Substitutions in an antibody Fv designed against the sulfur carrier protein ThiS

The target is ThiS from Bacillales, a small sulfur carrier protein of thiamine biosynthesis. The site spans several strands, the end of a helix with the loop that follows it, and the glycine-rich C-terminal tail.

Target sequence: MNLIINSDEVLVDDAVSTVADLLSYFELDQKVAIVELNRVILEKSKHADARLANGDVVEIVHFVGGG

Starting Fv: VH: EVQLVESGGGLVQPGGSLRLSCAASGFTISEDPMHWVRQAPGKGLEWVAYIFAKADLRDYADSVKGRFTISADTSKNTAYLQMNSLRAEDTAVYYCSRQTQIGVGYYAMTYWGQGTLVTVSS VL: DIQMTQSPSSLSASVGDRVTITCRASQALRKYVAWYQQKPGKAPKLLIYAADNLHSGVPSRFSGSGSGTDFTLTISSLQPEDFATYYCQSVLIGSTFGQGTKVEIK

Structure prediction before any mutation:
């Protein structure tokens, strides 16, 4: 599956089907991460149900806060 | 071209207040996390706070939590740091910085302003 | 919170020398480390992201390496414009900077 992630074309494993799968695939599921799928910010509770399609545009913003 | 310009620094007594501004141009500040990082004279860099206005998220270092408030005004493309109950150890140059995402899984503080000096002295 | 310990805290070297600066994290960071250069009176400047990737416009004499807890910034042939203070930063757990390494030219 080809995705556009943070403005880069990225080929991901065909086993990746949801936003939650994508985050786990990149080992981001334990970080504070904000996901925007096709210009819509997804609540964390929706990550497991949000299905990805070839050519989807994903913005992943992650950062660390203080303590 | 990306530019960040800090202002609002100055001399203040302990217990006083200051409001710092970070005026941004060349990008929309709500689209990226914005940080404040400070540097005491002759010392290293210390992260202070961030705001990601697009997602309504913000957080602070433990050393300033409860005293400092970060905010943003998207119509002015400006971030702010309200500093209350200032102490001598808050004396520093304060930088604002724009975080950018670099591929998947990485980020860095890619753009920095030139800083504004805050001196807390009795 | 994570601690980032840089070594050495300062060094003196001649133009053309190979300079190595290390950064040790109190917890494993994989490759979530950035390096910054700061010259006197100036803001920090990004050099390296993801432990070993050069930021755009950074001279190829700079390189980074490491994963886990031990990270290295190397300047292969020191130039006069490279005397500065260098900081590592954790970008995985907390936004913690190392204490800095000052590089002085003999």
């Amino acid at each position: 599956m080809n995705l556009i992630i943070n403005s880069d074309e990225v080929l991901v494993d065909d086993a990746v089907s949801t936003v939650a799968d994508l985050l786990s695939y990149f080992e981001l599921d334990q970080k504070v991460a904000i996901v925007e799928l096709n210009r819509v910010i997804l609540e964390k509770s929706k990550h497991a149900d949000a299905r990805l399609a070839n050519g989807d545009v994903v913005e992943i913003v992650h950062f660390v806060g203080g303590g | 071209e990306v530019q960040l310009v800090e202002s609002g620094g100055g001399l203040v007594q302990p217990g006083g207040s200051l409001r710092l501004s970070c005026a941004a141009s060349g990008f929309t500040i709500s689209e990226d996390p914005m940080h404040w990082v400070r540097q005491a004279p002759g010392k290293g860099l210390e992260w202070v706070a961030y705001i990601f206005a697009k997602a309504d998220l913000r957080d602070y270092a433990d050393s300033v939590k409860g005293r400092f408030t970060i905010s943003a005004d998207t119509s002015k493309n400006t971030a702010y740091l309200q500093m209350n109950s200032l102490r001598a150890e808050d004396t520093a140059v304060y930088y604002c910085s724009r975080q950018t995402q670099i591929g998947v899984g990485y980020y860095a503080m890619t753009y920095w302003g030139q800083g504004t000096l805050v001196t807390v002295s009795s | 919170d994570i601690q980032m310990t840089q070594s050495p805290s300062s060094l003196s070297a001649s133009v053309g020398d190979r300079v190595t600066i290390t950064c040790r994290a109190s917890q494993a960071l994989r490759k979530y480390v950035a390096w910054y250069q700061q010259k006197p009176g100036k803001a920090p400047k990004l050099l390296i992201y993801a432990a070993d990737n050069l930021h755009s416009g950074v001279p190829s004499r700079f390189s980074g390496s490491g994963s886990g807890t031990d990270f290295t910034l190397t300047i292969s042939s020191l130039q006069p414009e490279d005397f500065a203070t260098y900081y590592c930063q954790s970008v995985l757990i907390g936004s913690t900077f190392g204490q800095g390494t000052k590089v002085e030219i003999k």

All structures are computed, and each gain, loss or retention of binding is likewise a prediction rather than a measurement. Numbering is sequential along each chain and follows no antibody scheme. Fv residues are marked heavy or light, and all others belong to ThiS.

In the starting model, heavy P33, Y50, F52 and L57 gather around a hydrophobic patch formed by ThiS I34, V61 and F63. The third heavy-chain loop, CDR-H3, hydrogen-bonds to the target backbone leading into the tail, while the light chain meets ThiS E27 and K31. Each mutant is made from, and compared with, the best design so far.

The first mutant is heavy Q99→M + light I93→F. The glutamine hydrogen-bonds to the backbone of ThiS H62, and the isoleucine only grazes V64. The mutant is a poorer predicted binder than the starting design. It has no reliable modelled pose, but methionine lacks the glutamine amide, so a lost hydrogen bond is one plausible cause.

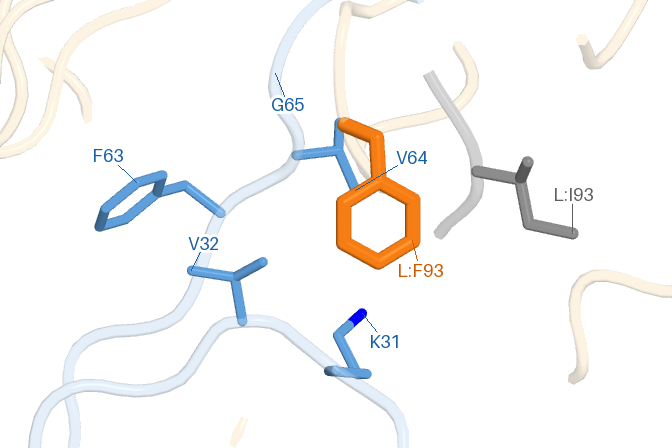
Light I93→F is overlaid on the earlier pose near ThiS K31, V32 and F63 to G65, with the old side chain gray, the new one orange and target residues blue. In every panel, a dashed line is a polar contact in that particular model; the discussion ignores those that don't recur across predictions.

In light R30→L + light L92→I, the original arginine forms a salt bridge with ThiS E27, and the original leucine rests against K31. Predicted affinity falls. The new contacts are uncertain, and either the missing charge or the altered branching beside K31 could contribute.

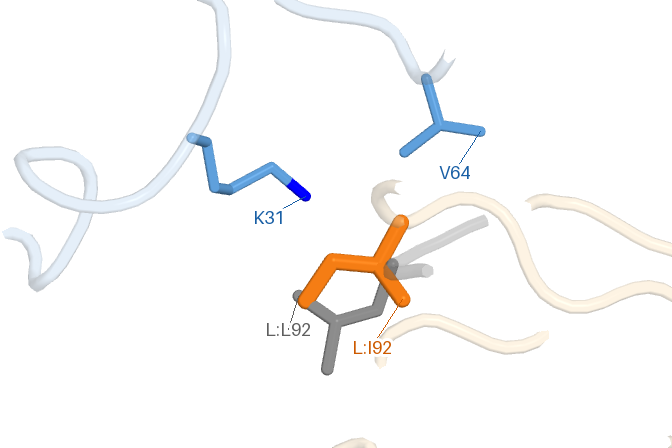
Light L92→I is overlaid on the earlier pose beside ThiS K31 and V64.

Heavy G103→L + heavy Y107→R alters CDR-H3. The glycine backbone hydrogen-bonds to ThiS N6, while the tyrosine lies against H62 and F63 and bonds to the V64 backbone. This mutant is predicted to bind worse and cannot be placed with confidence. Leucine may restrict the loop's shape, or arginine may fit poorly where a ring sat.

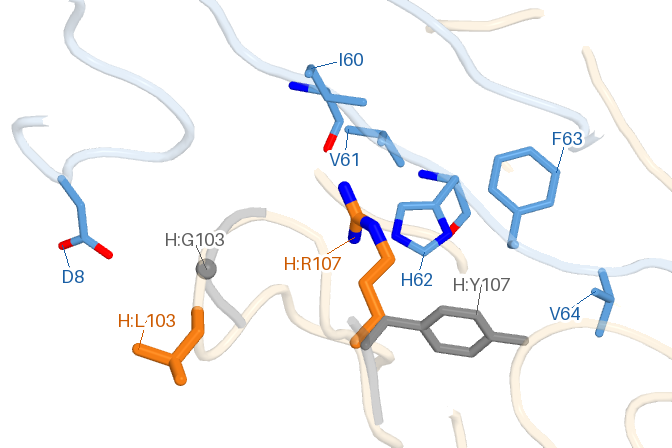
Heavy G103→L + heavy Y107→R is overlaid on the earlier pose with ThiS D8 and I60 to V64.

Heavy K54→R + light R30→F changes both salt-bridging residues. The CDR-H2 lysine pairs with ThiS E36 and touches I41, and the CDR-L1 arginine pairs with E27. By the model, the mutant is less likely to bind. Heavy position 54 stays positive and light position 30 becomes neutral, but without a dependable pose the cause is unresolved.

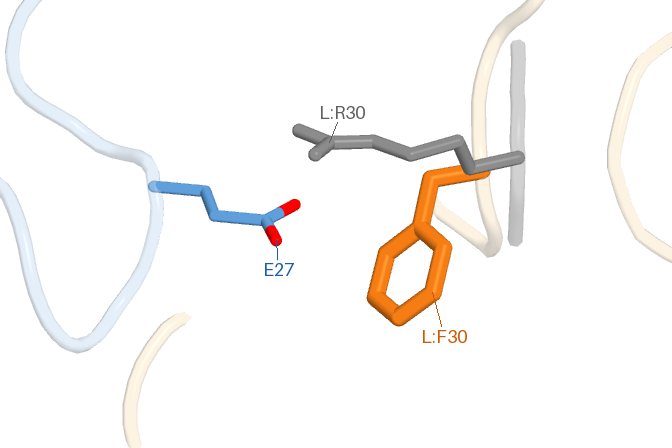
Light R30→F is overlaid on the earlier pose next to ThiS E27.

Heavy Y107→I + light R30→Y replaces the tyrosine lying along ThiS H62 to V64 and the arginine paired with E27. Predicted affinity is about unchanged, and the starting design is retained. No trustworthy pose explains this, although it suggests that neither original side chain is indispensable at this stage.

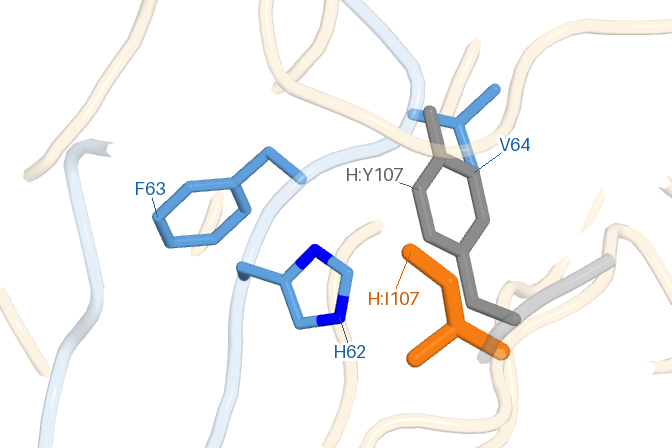
Heavy Y107→I is shown with ThiS H62, F63 and V64.

In heavy G105→V + light S95→A, both original residues make only marginal contact, the CDR-H3 glycine with ThiS L28 and H62 and the CDR-L3 serine with V64 and G65. The mutant is a better predicted binder and becomes the best design so far. The valine rests against F26 and L28 and hydrogen-bonds through its backbone to H62, while the alanine meets V64. Light Y32 and light L92 gain hydrogen bonds to F26 and K31, respectively, and the bond to N6 passes from heavy G103 to heavy V104. Added nonpolar contact probably helps, though neither substitution can be credited alone.

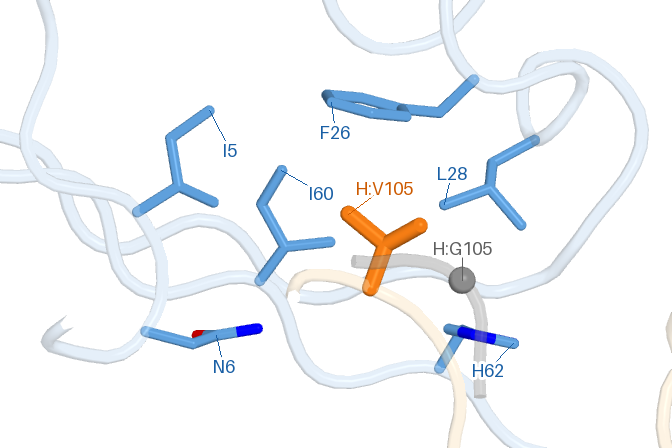
Heavy G105→V is shown among ThiS I5, N6, F26, L28, I60 and H62.

On this background, light R30→Y + light S90→L replaces the partner of ThiS E27 and a serine that brushes V64. The result is expected to be a weaker binder, and its pose is uncertain. Since light R30→Y appeared earlier in a neutral pair, crowding by leucine near the tail is a reasonable but unproven explanation.

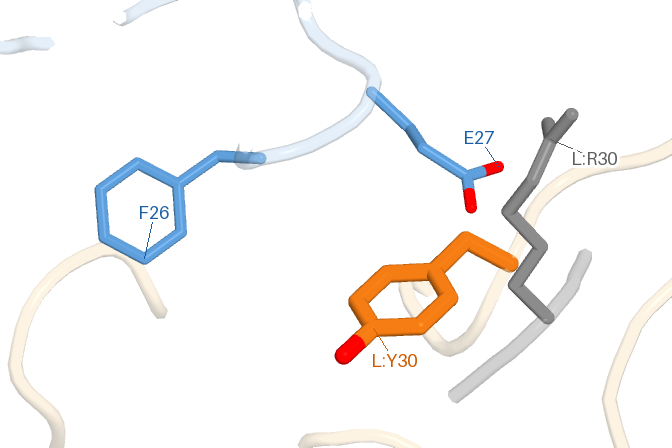
Light R30→Y is shown beside ThiS F26 and E27.

Heavy L57→V shortens a CDR-H2 side chain that contacts ThiS I34 and F63. Predicted affinity rises sharply, and the substitution is carried forward. Valine touches the same residues, so the local contacts do not explain the gain. Farther away, heavy Y107 gains a hydrogen bond to N6, light Q89 gains one to the V64 backbone, and heavy V104 exchanges F26 for D8. The smaller side chain may let the whole interface settle differently.

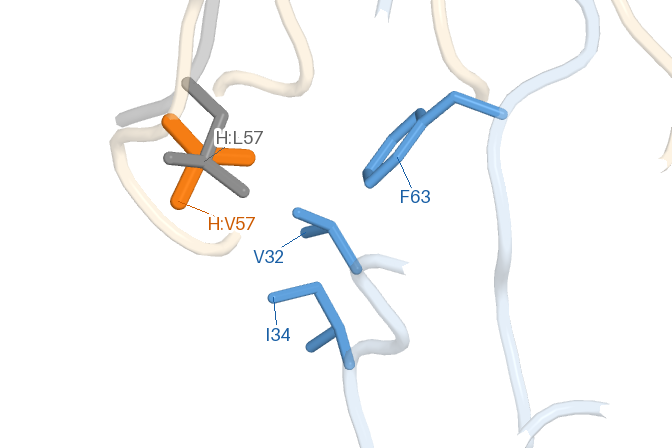
Heavy L57→V is shown with ThiS V32, I34 and F63.

Heavy V105→I + light V91→H replaces two valines. The heavy-chain one touches ThiS F26 and bonds through its backbone to H62, and the light-chain one touches V64 and bonds through its backbone to K31. The mutant is predicted to bind better and becomes the best design so far. Both new residues keep those contacts, and light A95 gains a backbone-to-backbone hydrogen bond with G66. The light R30 salt bridge, the light L92 bond to K31 and the heavy V57 contact with F63 are lost. The larger side chains may fill space more fully, but their contributions are not separated.

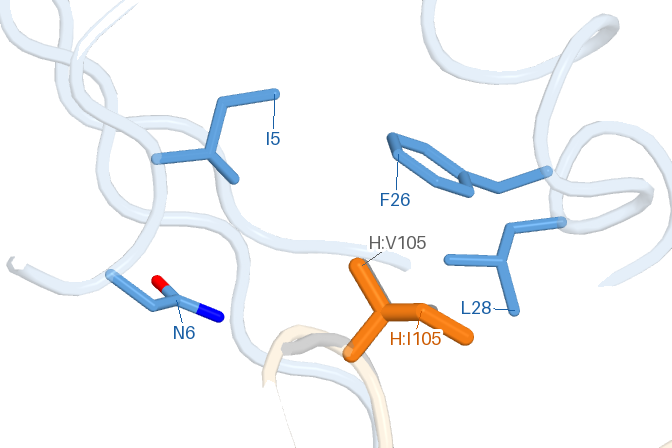
Heavy V105→I is shown with ThiS I5, N6, F26 and L28.

In light Y32→F + light L92→K, the tyrosine hydrogen-bonds to the ThiS F26 backbone and contacts L28 and H62, while the leucine lies against K31. This is a far poorer predicted binder. Phenylalanine keeps only the L28 contact, lysine turns to E27, and light Q89 loses its bond to V64. Removing the hydroxyl and placing a positive charge near K31 could each be costly.

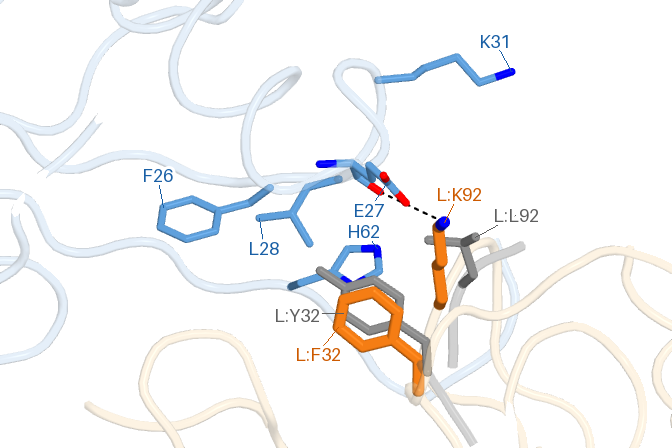
Light Y32→F + light L92→K is shown with ThiS F26, E27, L28, K31 and H62.

Light R30→S + light A95→S puts serine at two positions. The arginine now bonds to the ThiS F26 backbone and touches E27, and the alanine lies along G65 and G66. Predicted binding holds about level, and neither substitution is kept. Light S30 hydrogen-bonds to E27, and light S95 preserves the backbone bond with G66. That bond needs no particular side chain, which may partly explain the tolerance.

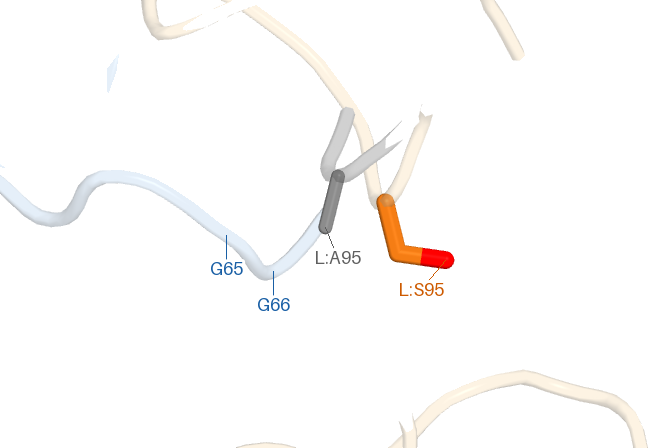
Light A95→S is shown beside ThiS G65 and G66.

In heavy Q99→I + light G94→T, the glutamine now bonds to the backbone of both ThiS H62 and V64, whereas the glycine scarcely reaches G66 and G67. Predicted affinity falls steeply. Isoleucine makes no stable target contact, threonine only skims V64 and G65, and heavy H35, Y50 and D59 lose contacts along the tail. The amide probably helps anchor this segment, consistent with the earlier methionine mutant, although both mutants carry a second substitution.

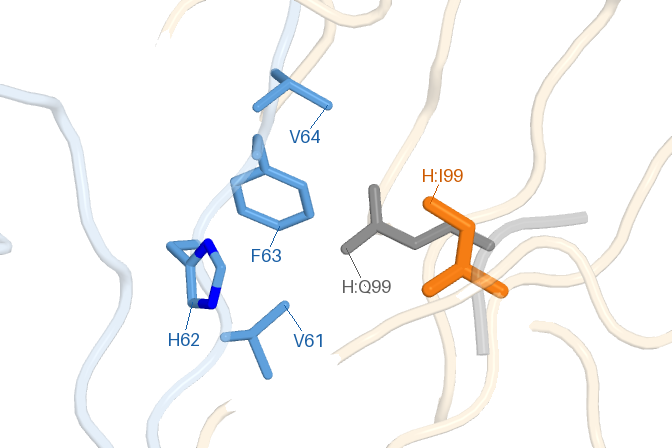
Heavy Q99→I is shown with ThiS V61, H62, F63 and V64.

Heavy F52→I + light R30→I replaces the ring that covers ThiS I34, V61 and F63 and the arginine beside F26 and E27. The mutant is much less likely to bind, by the model, and yields no convincing pose. Because other replacements of light R30 occur in neutral pairs, loss of the broad aromatic surface is the likelier cause.

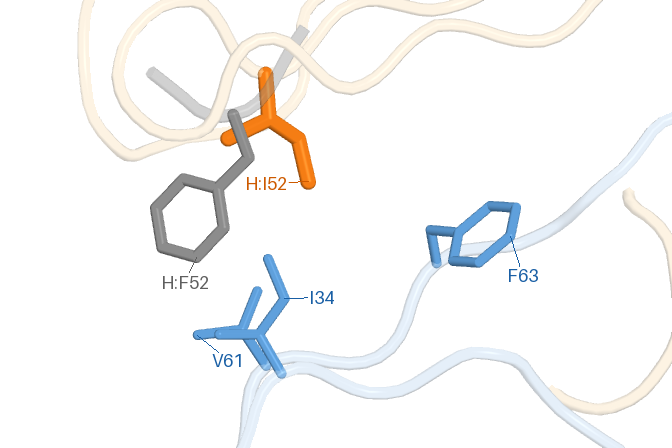
Heavy F52→I is shown with ThiS I34, V61 and F63.

Light L92→K, on its own, replaces the leucine resting against ThiS K31. It is expected to be a much weaker binder. The new lysine bonds to the E27 backbone instead, light H91 loses its bond to K31, and heavy Y50 and D59 lose tail contacts. Leucine plausibly suits the aliphatic stem of K31, whereas another lysine would repel its charged tip. This substitution could suffice to explain the earlier result with light Y32→F.

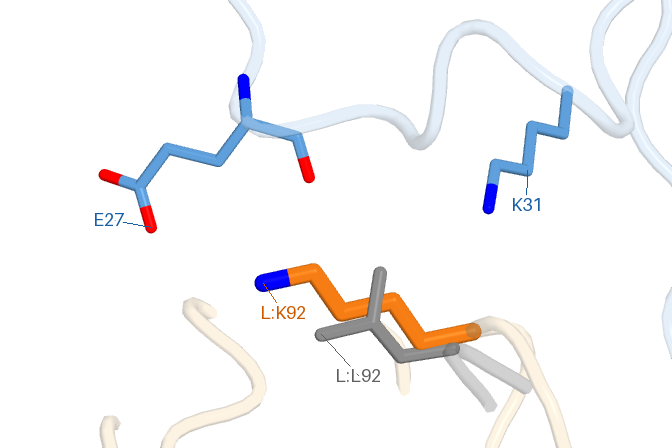
Light L92→K is shown with ThiS E27 and K31.

Heavy Y50→Q + light Y32→F replaces one tyrosine lying along ThiS F63, G65 and G66 and another that bonds to the F26 backbone and touches L28 and H62. The mutant is predicted to bind far worse. Glutamine keeps F63 and G65 and bonds to the G65 backbone, but both it and light A95 lose G66. Phenylalanine contacts L28, K31 and H62 without the F26 bond. Poorer support for the tail, the missing light-chain hydroxyl, or both may be responsible.

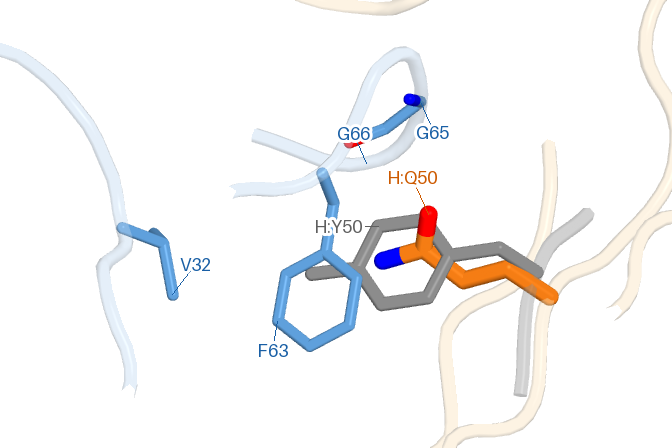
Heavy Y50→Q is shown with ThiS V32, F63, G65 and G66.

The best design overall is heavy L57→V + heavy G105→I + light V91→H + light S95→A. It is a far better predicted binder than the starting Fv, and its interface is modelled with moderate confidence.

Final Fv: VH: EVQLVESGGGLVQPGGSLRLSCAASGFTISEDPMHWVRQAPGKGLEWVAYIFAKADVRDYADSVKGRFTISADTSKNTAYLQMNSLRAEDTAVYYCSRQTQIGVIYYAMTYWGQGTLVTVSS VL: DIQMTQSPSSLSASVGDRVTITCRASQALRKYVAWYQQKPGKAPKLLIYAADNLHSGVPSRFSGSGSGTDFTLTISSLQPEDFATYYCQSHLIGATFGQGTKVEIK

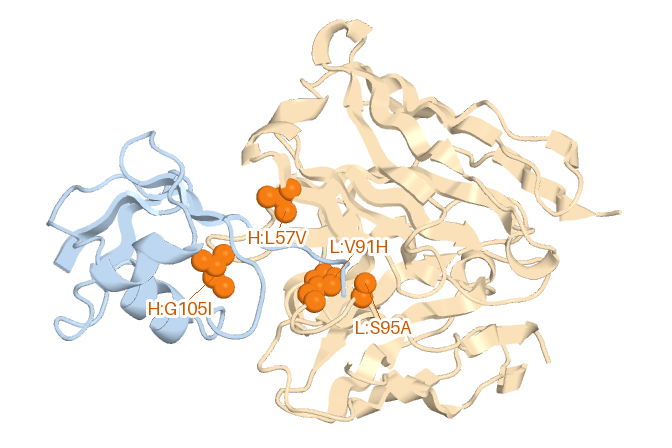
The final complex is shown with ThiS in pale blue, the Fv in pale orange and the side chains that differ from the start as orange spheres.

Taken together, the predictions favor a binder that covers the hydrophobic patch of ThiS and holds its tail by the backbone. At I34, V61 and F63, this means an aromatic ring at heavy 52 and a compact valine at heavy 57, the only gain traced to a single substitution. Along the tail, the favored design has a hydrogen-bonding glutamine at heavy 99, tyrosine at heavy 50, histidine at light 91 and a small residue at light 95. Around ThiS F26 to K31, it has a branched hydrophobic residue at heavy 105, tyrosine at light 32 and leucine at light 92, while a salt bridge to E27 appears dispensable. The clearest thing to avoid is lysine at light 92. Paired substitutions also argue, less directly, against nonpolar residues at heavy 99, loss of the rings at heavy 50 and 52, and added bulk at light 90, 93 or 94.